Scientist: What is the target, and where does the binder sit?

Colleague: It is a Hyphomicrobiales protein containing a putative pyridoxamine 5'-phosphate oxidase domain. The binder, a helical miniprotein of 70 residues, lies across several strands and their neighbouring loops and helices. All structures and binding outcomes here are computed predictions, not measurements.

Scientist: The target sequence is: MPRASHPHTPDDDLAAHRAYSATLNTPRVLTPELEAFCQSGVSVIVGVCRRGETPIAGLGCGCRLRPDGRMRLLLARAGNEALLAAVDAGARISVTFSQPVTHRSIQVKGSEAVVTAADDEDREEAVRQSQGVLRELVEVDYPAAFAEAYCRVNPQIIVGVDFTLDAAFVQTPGPGAGAEMTP

The starting binder is: MLTKRQRRWLLLLAKIFRDTVKGAGAESEEDWANVDLSGFIYILENDEFSEEERKFIKEFLAFAKEQLAR

Computed backbone of the complex, before any changes:
Amino acid sequence: MPRASHPHTPDDDLAAHRAYSATLNTPRVLTPELEAFCQSGVSVIVGVCRRGETPIAGLGCGCRLRPDGRMRLLLARAGNEALLAAVDAGARISVTFSQPVTHRSIQVKGSEAVVTAADDEDREEAVRQSQGVLRELVEVDYPAAFAEAYCRVNPQIIVGVDFTLDAAFVQTPGPGAGAEMTP
Amino acid sequence: MLTKRQRRWLLLLAKIFRDTVKGAGAESEEDWANVDLSGFIYILENDEFSEEERKFIKEFLAFAKEQLAR
Repeated sequence: MPRASHPHTPDDDLAAHRAYSATLNTPRVLTPELEAFCQSGVSVIVGVCRRGETPIAGLGCGCRLRPDGRMRLLLARAGNEALLAAVDAGARISVTFSQPVTHRSIQVKGSEAVVTAADDEDREEAVRQSQGVLRELVEVDYPAAFAEAYCRVNPQIIVGVDFTLDAAFVQTPGPGAGAEMTP
Repeated sequence: MLTKRQRRWLLLLAKIFRDTVKGAGAESEEDWANVDLSGFIYILENDEFSEEERKFIKEFLAFAKEQLAR
């Protein structure tokens, strides 16, 4: 495989998003390619914050795009009790997806977040997506034992957080990083 | 002793933590400096690791905490 700096620069992703959006009558926050990226072997970082309170960050283990257009973030309940309590209290949510090998990074912002039970397909996807992250971390020279711990999923404790996608941002390092992906 | 490749990803990861909590609505530098990483730390603290693995984890967490404090 070539270097991690591939053609997904911030400008590449912004241009691809605009090109796809131009084919639609109704705007979408994520393109099908970005949905696939978010559901691939990418690291998932979650942030929640209620106004006036300390923000909480956590590690997700995957996501699924729901038929109704909402995103289901997948994460372990153990270790995320405070994060989940903040969601129940109406906290705003942000999720960043980042590929270790290429550094390609996309952030979504969400609203109307609710904690929900995981189904069997959610558990299977959390395992599959986390195994993809494991392969990525090993490729960037992380010790296998660390990568295994970082990516470990216990399906029995997975929960979902369903939220409405409000906006997406490119966060891949480089000129243009941080820009909102607009139709 | 992180390698350059390990450090490059970890630097990006630390930036991602900041960008993500900012995206969730953290409003000030003080909010970012006080971010609660308990969900992340729990995963790393509850696994059985060898002495070498624990050393790597400590270096990883120290580096991440340093980057979040900046």

Residues are the binder's unless we assign them to the target. The first design combines Ile16Ala and Phe40Leu. Ile16 rests against target Ile45 and Thr96, and Phe40 against target Leu59 and Tyr150. Is this a weaker or stronger partner?

Colleague: Apparently neither, by prediction, so the start remains the running best. Ala16 keeps only target Thr96, and Leu40 only target Leu59. New contacts from Arg8 and Lys15 may offset the lost packing.

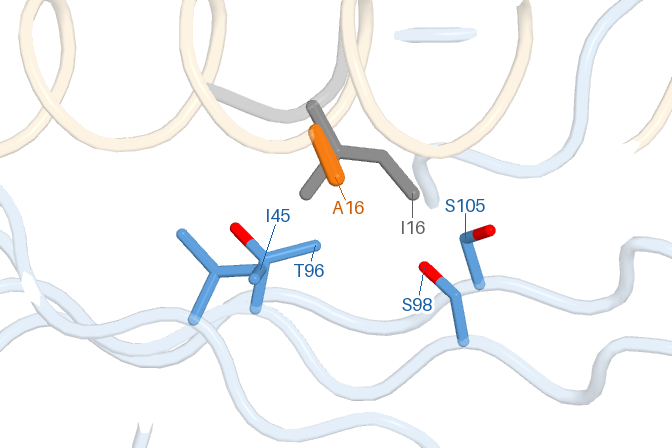
Ile16Ala is shown near target Ile45 and Thr96, with the old side chain gray, the new one orange and target residues blue. Here and below, any dashes link polar atoms that lie close in one sampled model; the text counts only contacts that most of the models share.

Scientist: Thr20, in helix 1, touches target Ile45, Val46 and Ser94 and hydrogen-bonds to target Ser94 and Thr96. What would you expect from Thr20His?

Colleague: Expect much weaker binding, likely. The binder cannot be placed reliably, so its new contacts are unknown. A histidine ring may be too bulky this close to the target's strands.

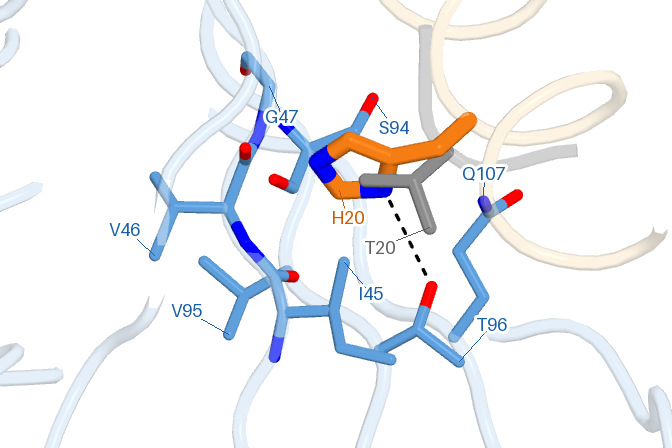
Thr20His is shown beside target Ile45, Val46, Ser94 and Thr96.

Scientist: Take Asp19Asn with Asp36Lys. Asp19 touches target Gln171, and its backbone bonds to target Gln107. Asp36, in a loop, pairs backbones with target Pro55 and Ala57 and touches target Ile56. Is this a poorer binder than the running best?

Colleague: No, it is predicted to be equivalent, and is not kept. Asn19 adds a hydrogen bond to target Gln171. Both positions retain their backbone bonds, which may explain the tolerance here.

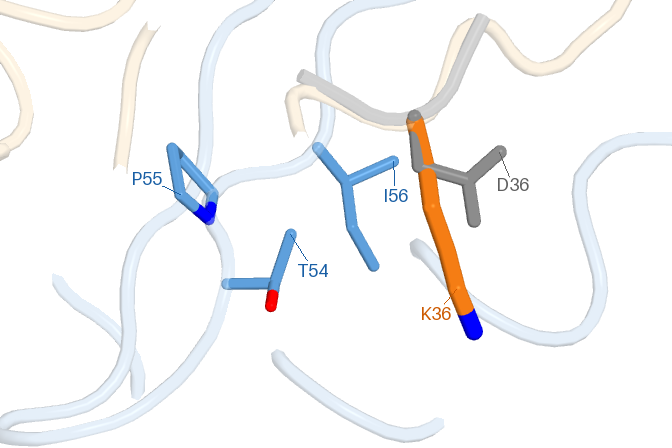
Asp36Lys is shown near target Thr54, Pro55 and Ile56.

Scientist: Ile16Ala and Thr20Ala together trim two residues that contact target Ile45 and Thr96. What is the impact on binding strength?

Colleague: Predicted strength increases, making this the running best. Ala16 keeps both neighbours and adds a backbone hydrogen bond to target Thr96. Ala20 loses threonine's hydrogen bonds but still touches target Ile45 and Val46, while Lys15 gains bonds to target Gln171. Small side chains may let helix 1 settle against the strands, though neither replacement can be credited alone.

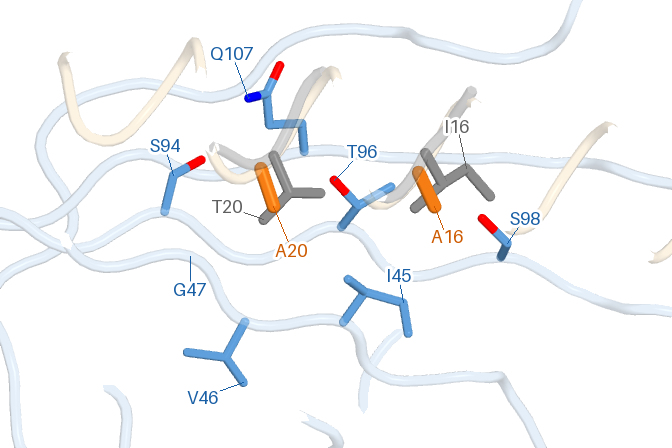
Thr20Ala and Ile16Ala are shown against target Ile45, Val46 and Thr96.

Scientist: Ile43, in helix 3, only grazes target Leu59. Does Ile43Asn make a weaker or stronger partner?

Colleague: Stronger, it appears from the prediction, and it is carried forward. Asn43 hydrogen-bonds to the backbone of target Ala149 and Arg152. An underused hydrophobic group gives way to an amide, which probably suits those polar backbone atoms better.

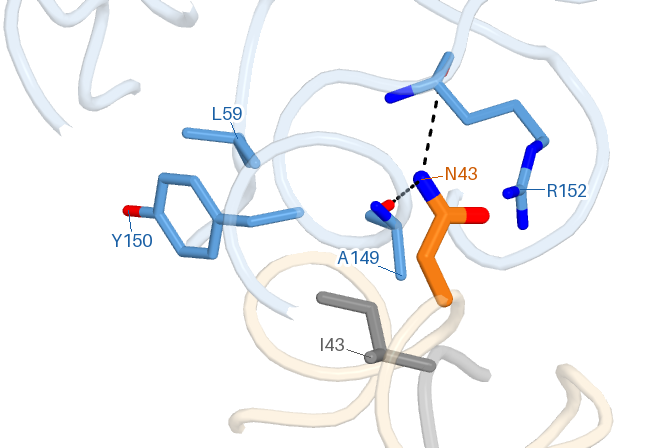
Ile43Asn is shown with target Leu59, Ala149, Tyr150 and Arg152.

Scientist: Trp9, in helix 1, nestles among target Ser43, Ser98, Pro100, Leu137 and Tyr142. What would you expect from Trp9Phe?

Colleague: Expect weaker binding, likely. Phe9 loses both target serines, and Asn43 loses its bonds to the target backbone. The smaller ring probably fills this pocket less completely.

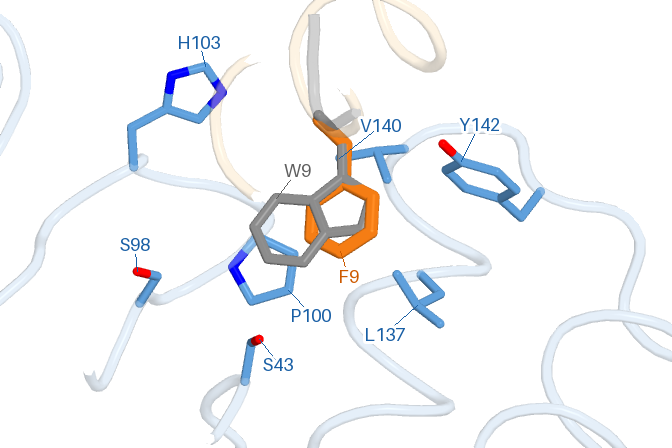
Trp9Phe is shown among target Ser43, Ser98, Pro100, Leu137 and Tyr142.

Scientist: Consider Arg5Pro, Lys15Arg and Phe49Asp. Arg5 bonds to the backbone of target Glu139, touches target Val140 and forms a salt bridge with target Asp141. Lys15 bonds to target Gln171, and Phe49 touches target Ala149. Is this a poorer binder?

Colleague: Yes, it is predicted to be far poorer. Pro5 merely brushes target Val140, Arg15 has no lasting contact, and Asp49 hardly reaches target Arg152. Proline cannot replace arginine's polar bonds and may disturb helix 1, but any of the three could contribute.

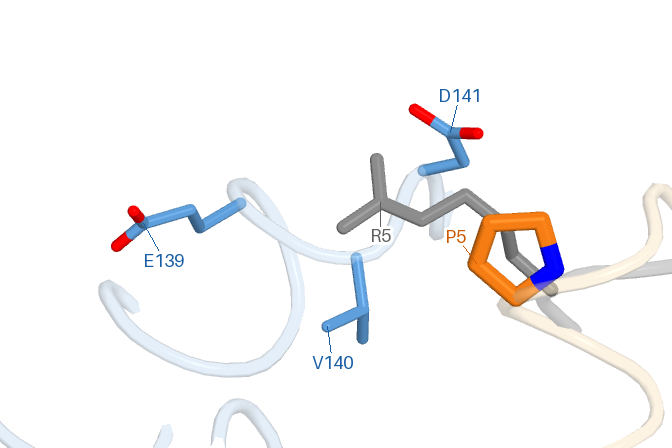
Arg5Pro is shown beside target Glu139, Val140 and Asp141.

Scientist: Now take Phe17Tyr, Asp47Phe and Phe56Thr. Phe17 touches target Ile45 and Ala57, Asp47 forms a salt bridge with target Arg152, and Phe56 lies against target Tyr142, Pro143 and Phe146. What happens to binding strength?

Colleague: Predicted strength decreases. Tyr17 keeps its neighbours, Phe47 trades the salt bridge for contact with target Leu59, and Thr56 makes no steady contact. Losing aromatic packing on helix 4 is one plausible cause.

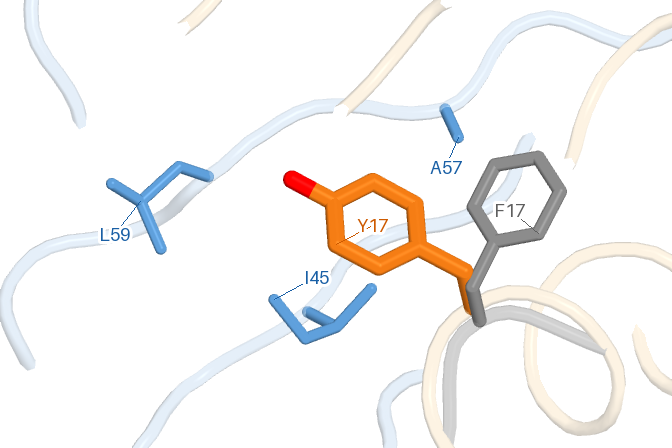
Phe17Tyr is shown near target Ile45, Ala57 and Leu59.

Scientist: Lys15 hydrogen-bonds to target Gln171, while Asn34, in helix 2, skims target Thr54. Do Lys15His and Asn34Ser make a weaker or stronger partner?

Colleague: Weaker, the prediction suggests. His15 loses its hold, and Ser34 only brushes target Thr54 and Pro55. Histidine may lack lysine's reach, although the two effects are not separated.

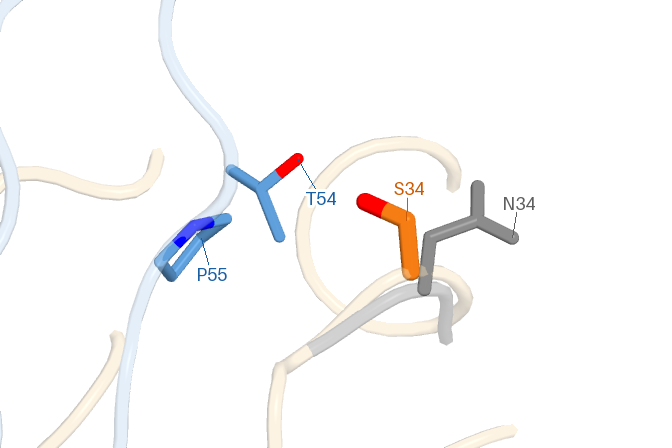
Asn34Ser is shown beside target Thr54 and Pro55.

Scientist: In helix 4, Glu53 touches target Ala145, Phe56 covers target Tyr142, Pro143 and Phe146, and Ile57 also meets target Phe146. What would you expect from Glu53Gly, Phe56Ile and Ile57Met?

Colleague: Expect weaker binding, probably. Gly53 just grazes target Phe146, Ile56 keeps the same neighbours, and Met57 adds target Tyr150. Elsewhere, Asn43 loses its bonds. Glycine may loosen the helix, or the reshaped side chains may shift the packing.

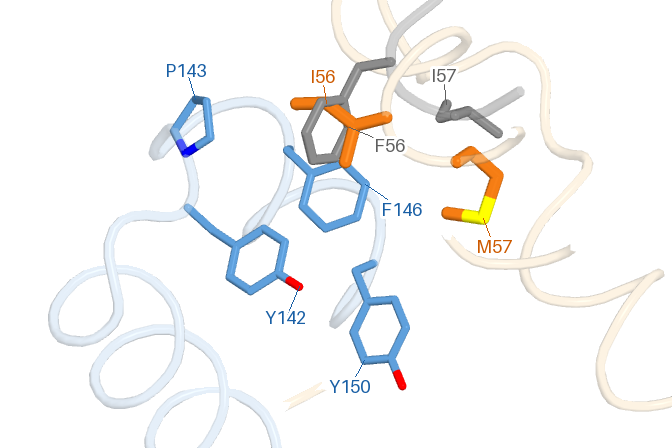
Phe56Ile and Ile57Met are shown with target Tyr142, Pro143, Phe146 and Tyr150.

Scientist: Consider Arg5Lys, Leu44Ala and Ile57Val. Arg5 engages target Glu139 through Asp141, Leu44 leans on target Phe146 and Tyr150, and Ile57 on target Phe146. Is this a poorer binder than the running best?

Colleague: Yes, much poorer by prediction. Lys5 touches target Val140 and Asp141 without arginine's polar bonds, Ala44 loses contact, and Val57 keeps target Phe146. Asn43 and Asp47 also let go of target Arg152. Lost polar bonds and lost hydrophobic cover could both matter.

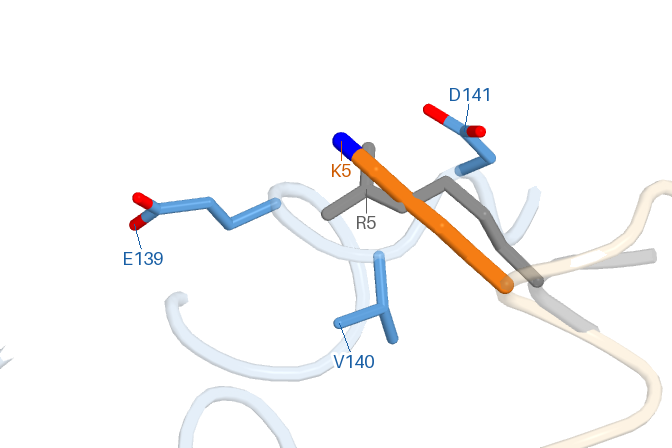
Arg5Lys is shown near target Glu139, Val140 and Asp141.

Scientist: Gln6, in helix 1, touches and hydrogen-bonds to target Asp141 and Tyr142. Asp47 pairs with target Arg152, and Ile57 meets target Phe146. What is the impact of Gln6Asn, Asp47Ala and Ile57Ala?

Colleague: Computed binding strength increases, and this becomes the running best. Asn6 keeps those contacts and adds a backbone bond with target Val140. Ala47 gives up the salt bridge, while Ala57 still reaches target Phe146. Trp9 and Gly39 gain hydrogen bonds too. The shorter amide may draw helix 1 closer, but the gain belongs to all three together.

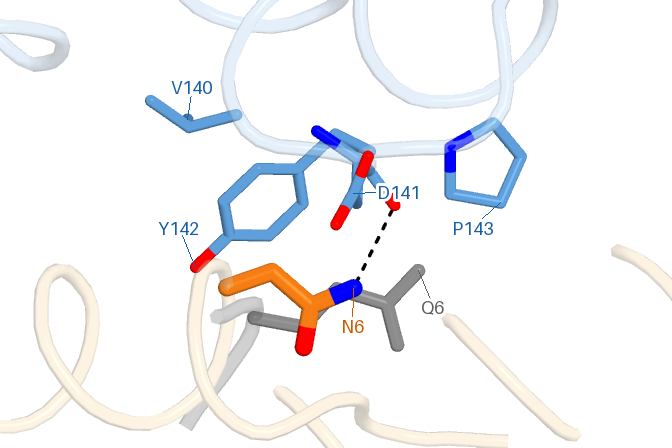
Gln6Asn is shown beside target Val140, Asp141 and Tyr142.

Scientist: Trp9 now also touches target Tyr150 and hydrogen-bonds to target Ser98. Ser38, in helix 3, lightly touches target Ala57 and Gly79. Do Trp9Phe and Ser38Gly make a weaker or stronger partner?

Colleague: Weaker, as modelled. Phe9 loses target Tyr150 and Ser98, and Gly38 only skims target Gly79. Phenylalanine lacks tryptophan's hydrogen-bonding ring nitrogen, a likely cost, though glycine's flexibility may contribute.

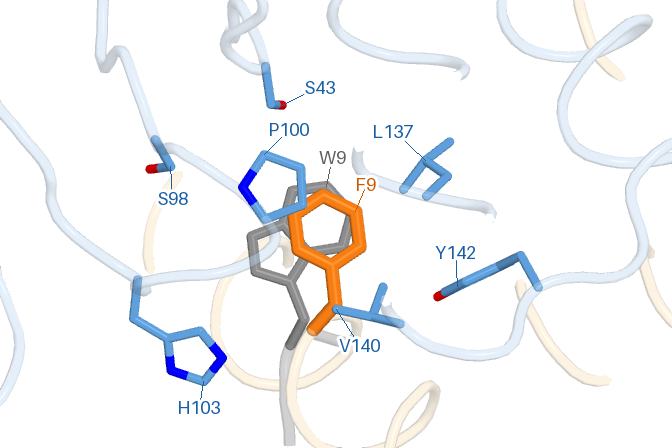
Trp9Phe is shown with target Ser43, Ser98, Pro100 and Tyr142.

Scientist: Asp36 still pairs backbones with target Pro55 and Ala57 and touches target Ile56. What would you expect from Asp36Lys alone?

Colleague: Expect far weaker binding. Lys36 keeps the backbone bonds but loses target Ile56, and distant Asn6 loses several contacts. The local change hardly explains so large a drop. Since the starting binder tolerates this replacement alongside Asp19Asn, its effect seems to depend on the surrounding sequence.

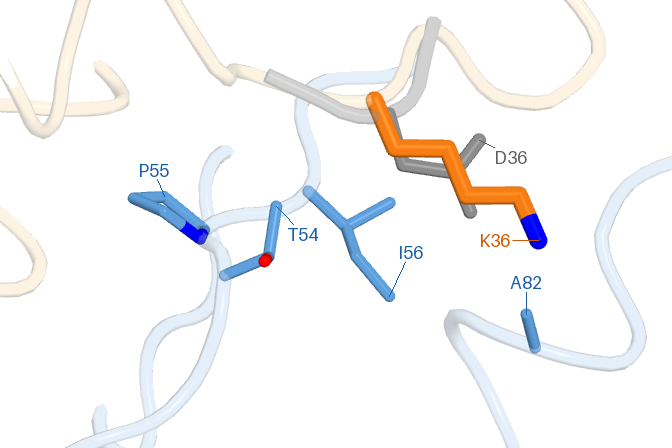
Asp36Lys is shown beside target Thr54, Pro55, Ile56 and Ala82.

Scientist: Take Trp9Phe with Lys58Glu. Trp9 fills its pocket by target Ser98 and Tyr150, whereas Lys58, in helix 4, has no steady partner. Is this a poorer binder?

Colleague: Yes, it is predicted to be poorer. Phe9 again loses those two target residues, and Glu58 stays off the interface. This fits a preference for tryptophan's larger ring system.

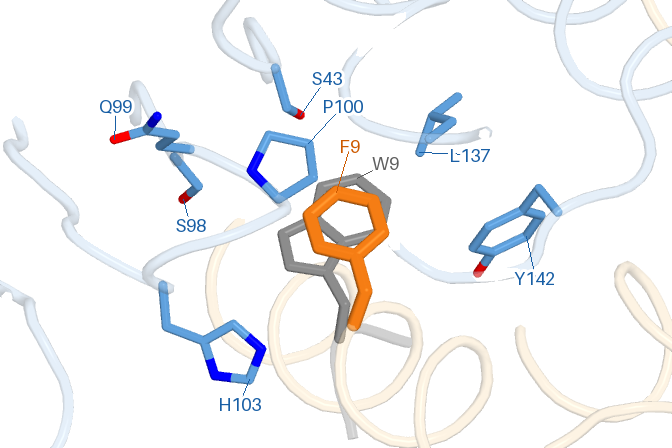
Trp9Phe is shown near target Ser98, Pro100, Leu137 and Tyr142.

Scientist: The backbone of Asp19, in helix 1, bonds to target Gln107. How does Asp19Asn alone affect binding strength?

Colleague: Modelled strength decreases. Asn19 keeps that bond and gains one to target Gln171, but Lys15 loses its own bond there, and Trp9 and Gly39 each lose a contact. In this design, the new bond may simply displace an existing one.

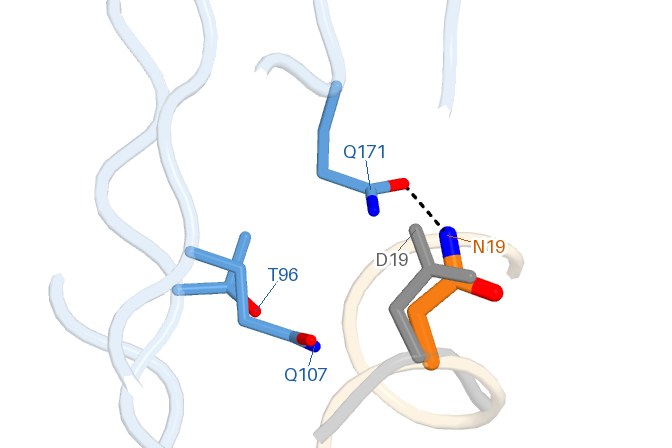
Asp19Asn is shown with target Thr96, Gln107 and Gln171.

Scientist: Arg5 now touches target Val140 and Asp141 and bonds to the backbone of target Glu139. Ala64, in helix 4, makes no lasting contact. Do Arg5Lys and Ala64Leu make a weaker or stronger partner?

Colleague: Apparently neither, by prediction, so the running best stands. Lys5 keeps the packing without the hydrogen bond, and Leu64 finds no partner. This hints that the earlier large drop involving Arg5Lys owes more to Leu44Ala or Ile57Val, although the backgrounds differ.

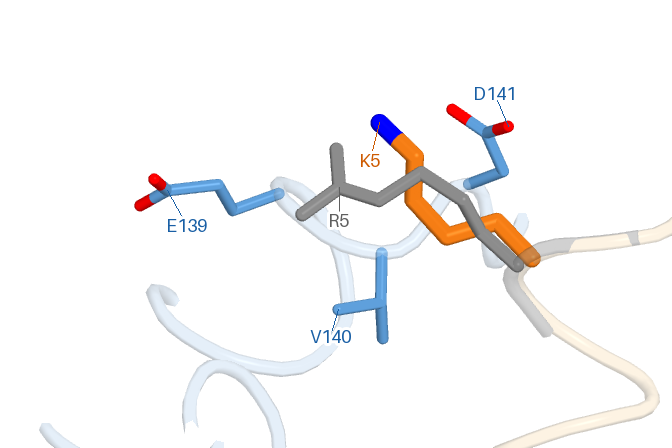
Arg5Lys is shown beside target Glu139, Val140 and Asp141.

Scientist: Which design is best overall?

Colleague: The one carrying Gln6Asn, Ile16Ala, Thr20Ala, Ile43Asn, Asp47Ala and Ile57Ala. It is predicted to bind far better than the start, with a confidently modelled interface. Its sequence is: MLTKRNRRWLLLLAKAFRDAVKGAGAESEEDWANVDLSGFIYNLENAEFSEEERKFAKEFLAFAKEQLAR

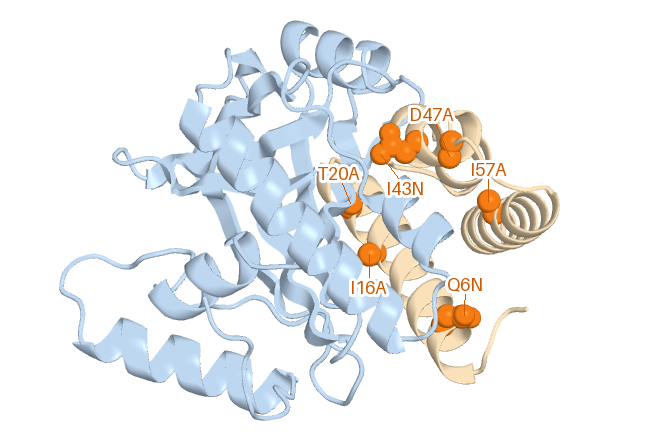
The whole final complex is shown with the target pale blue, the binder pale orange and side chains that differ from the start as orange spheres.

Scientist: What does this target want from a binder?

Colleague: Along helix 1, the predictions favor tryptophan at 9, filling the pocket by target Ser98 and Tyr142, and paired alanines at 16 and 20 against target Ile45. With less certainty, they favor a long, positive side chain at 5 and asparagine at 6 beside target Asp141, plus lysine at 15 reaching target Gln171.

Further along, Asp36 and Gly39 pair with the target's backbone, and position 43 is better served by asparagine's amide than by isoleucine. Leu44, Phe49, Phe56 and Phe60 provide hydrophobic cover around target Phe146, where alanine appears sufficient at 57.

The predictions disfavor histidine's bulk at 20, a smaller ring at 9 and, in the best design, Asp19Asn or Asp36Lys. Combinations that put proline or glycine into helices, or strip the cover from target Phe146, also fare worse. They favor keeping the whole interface intact over gaining one contact at the expense of others.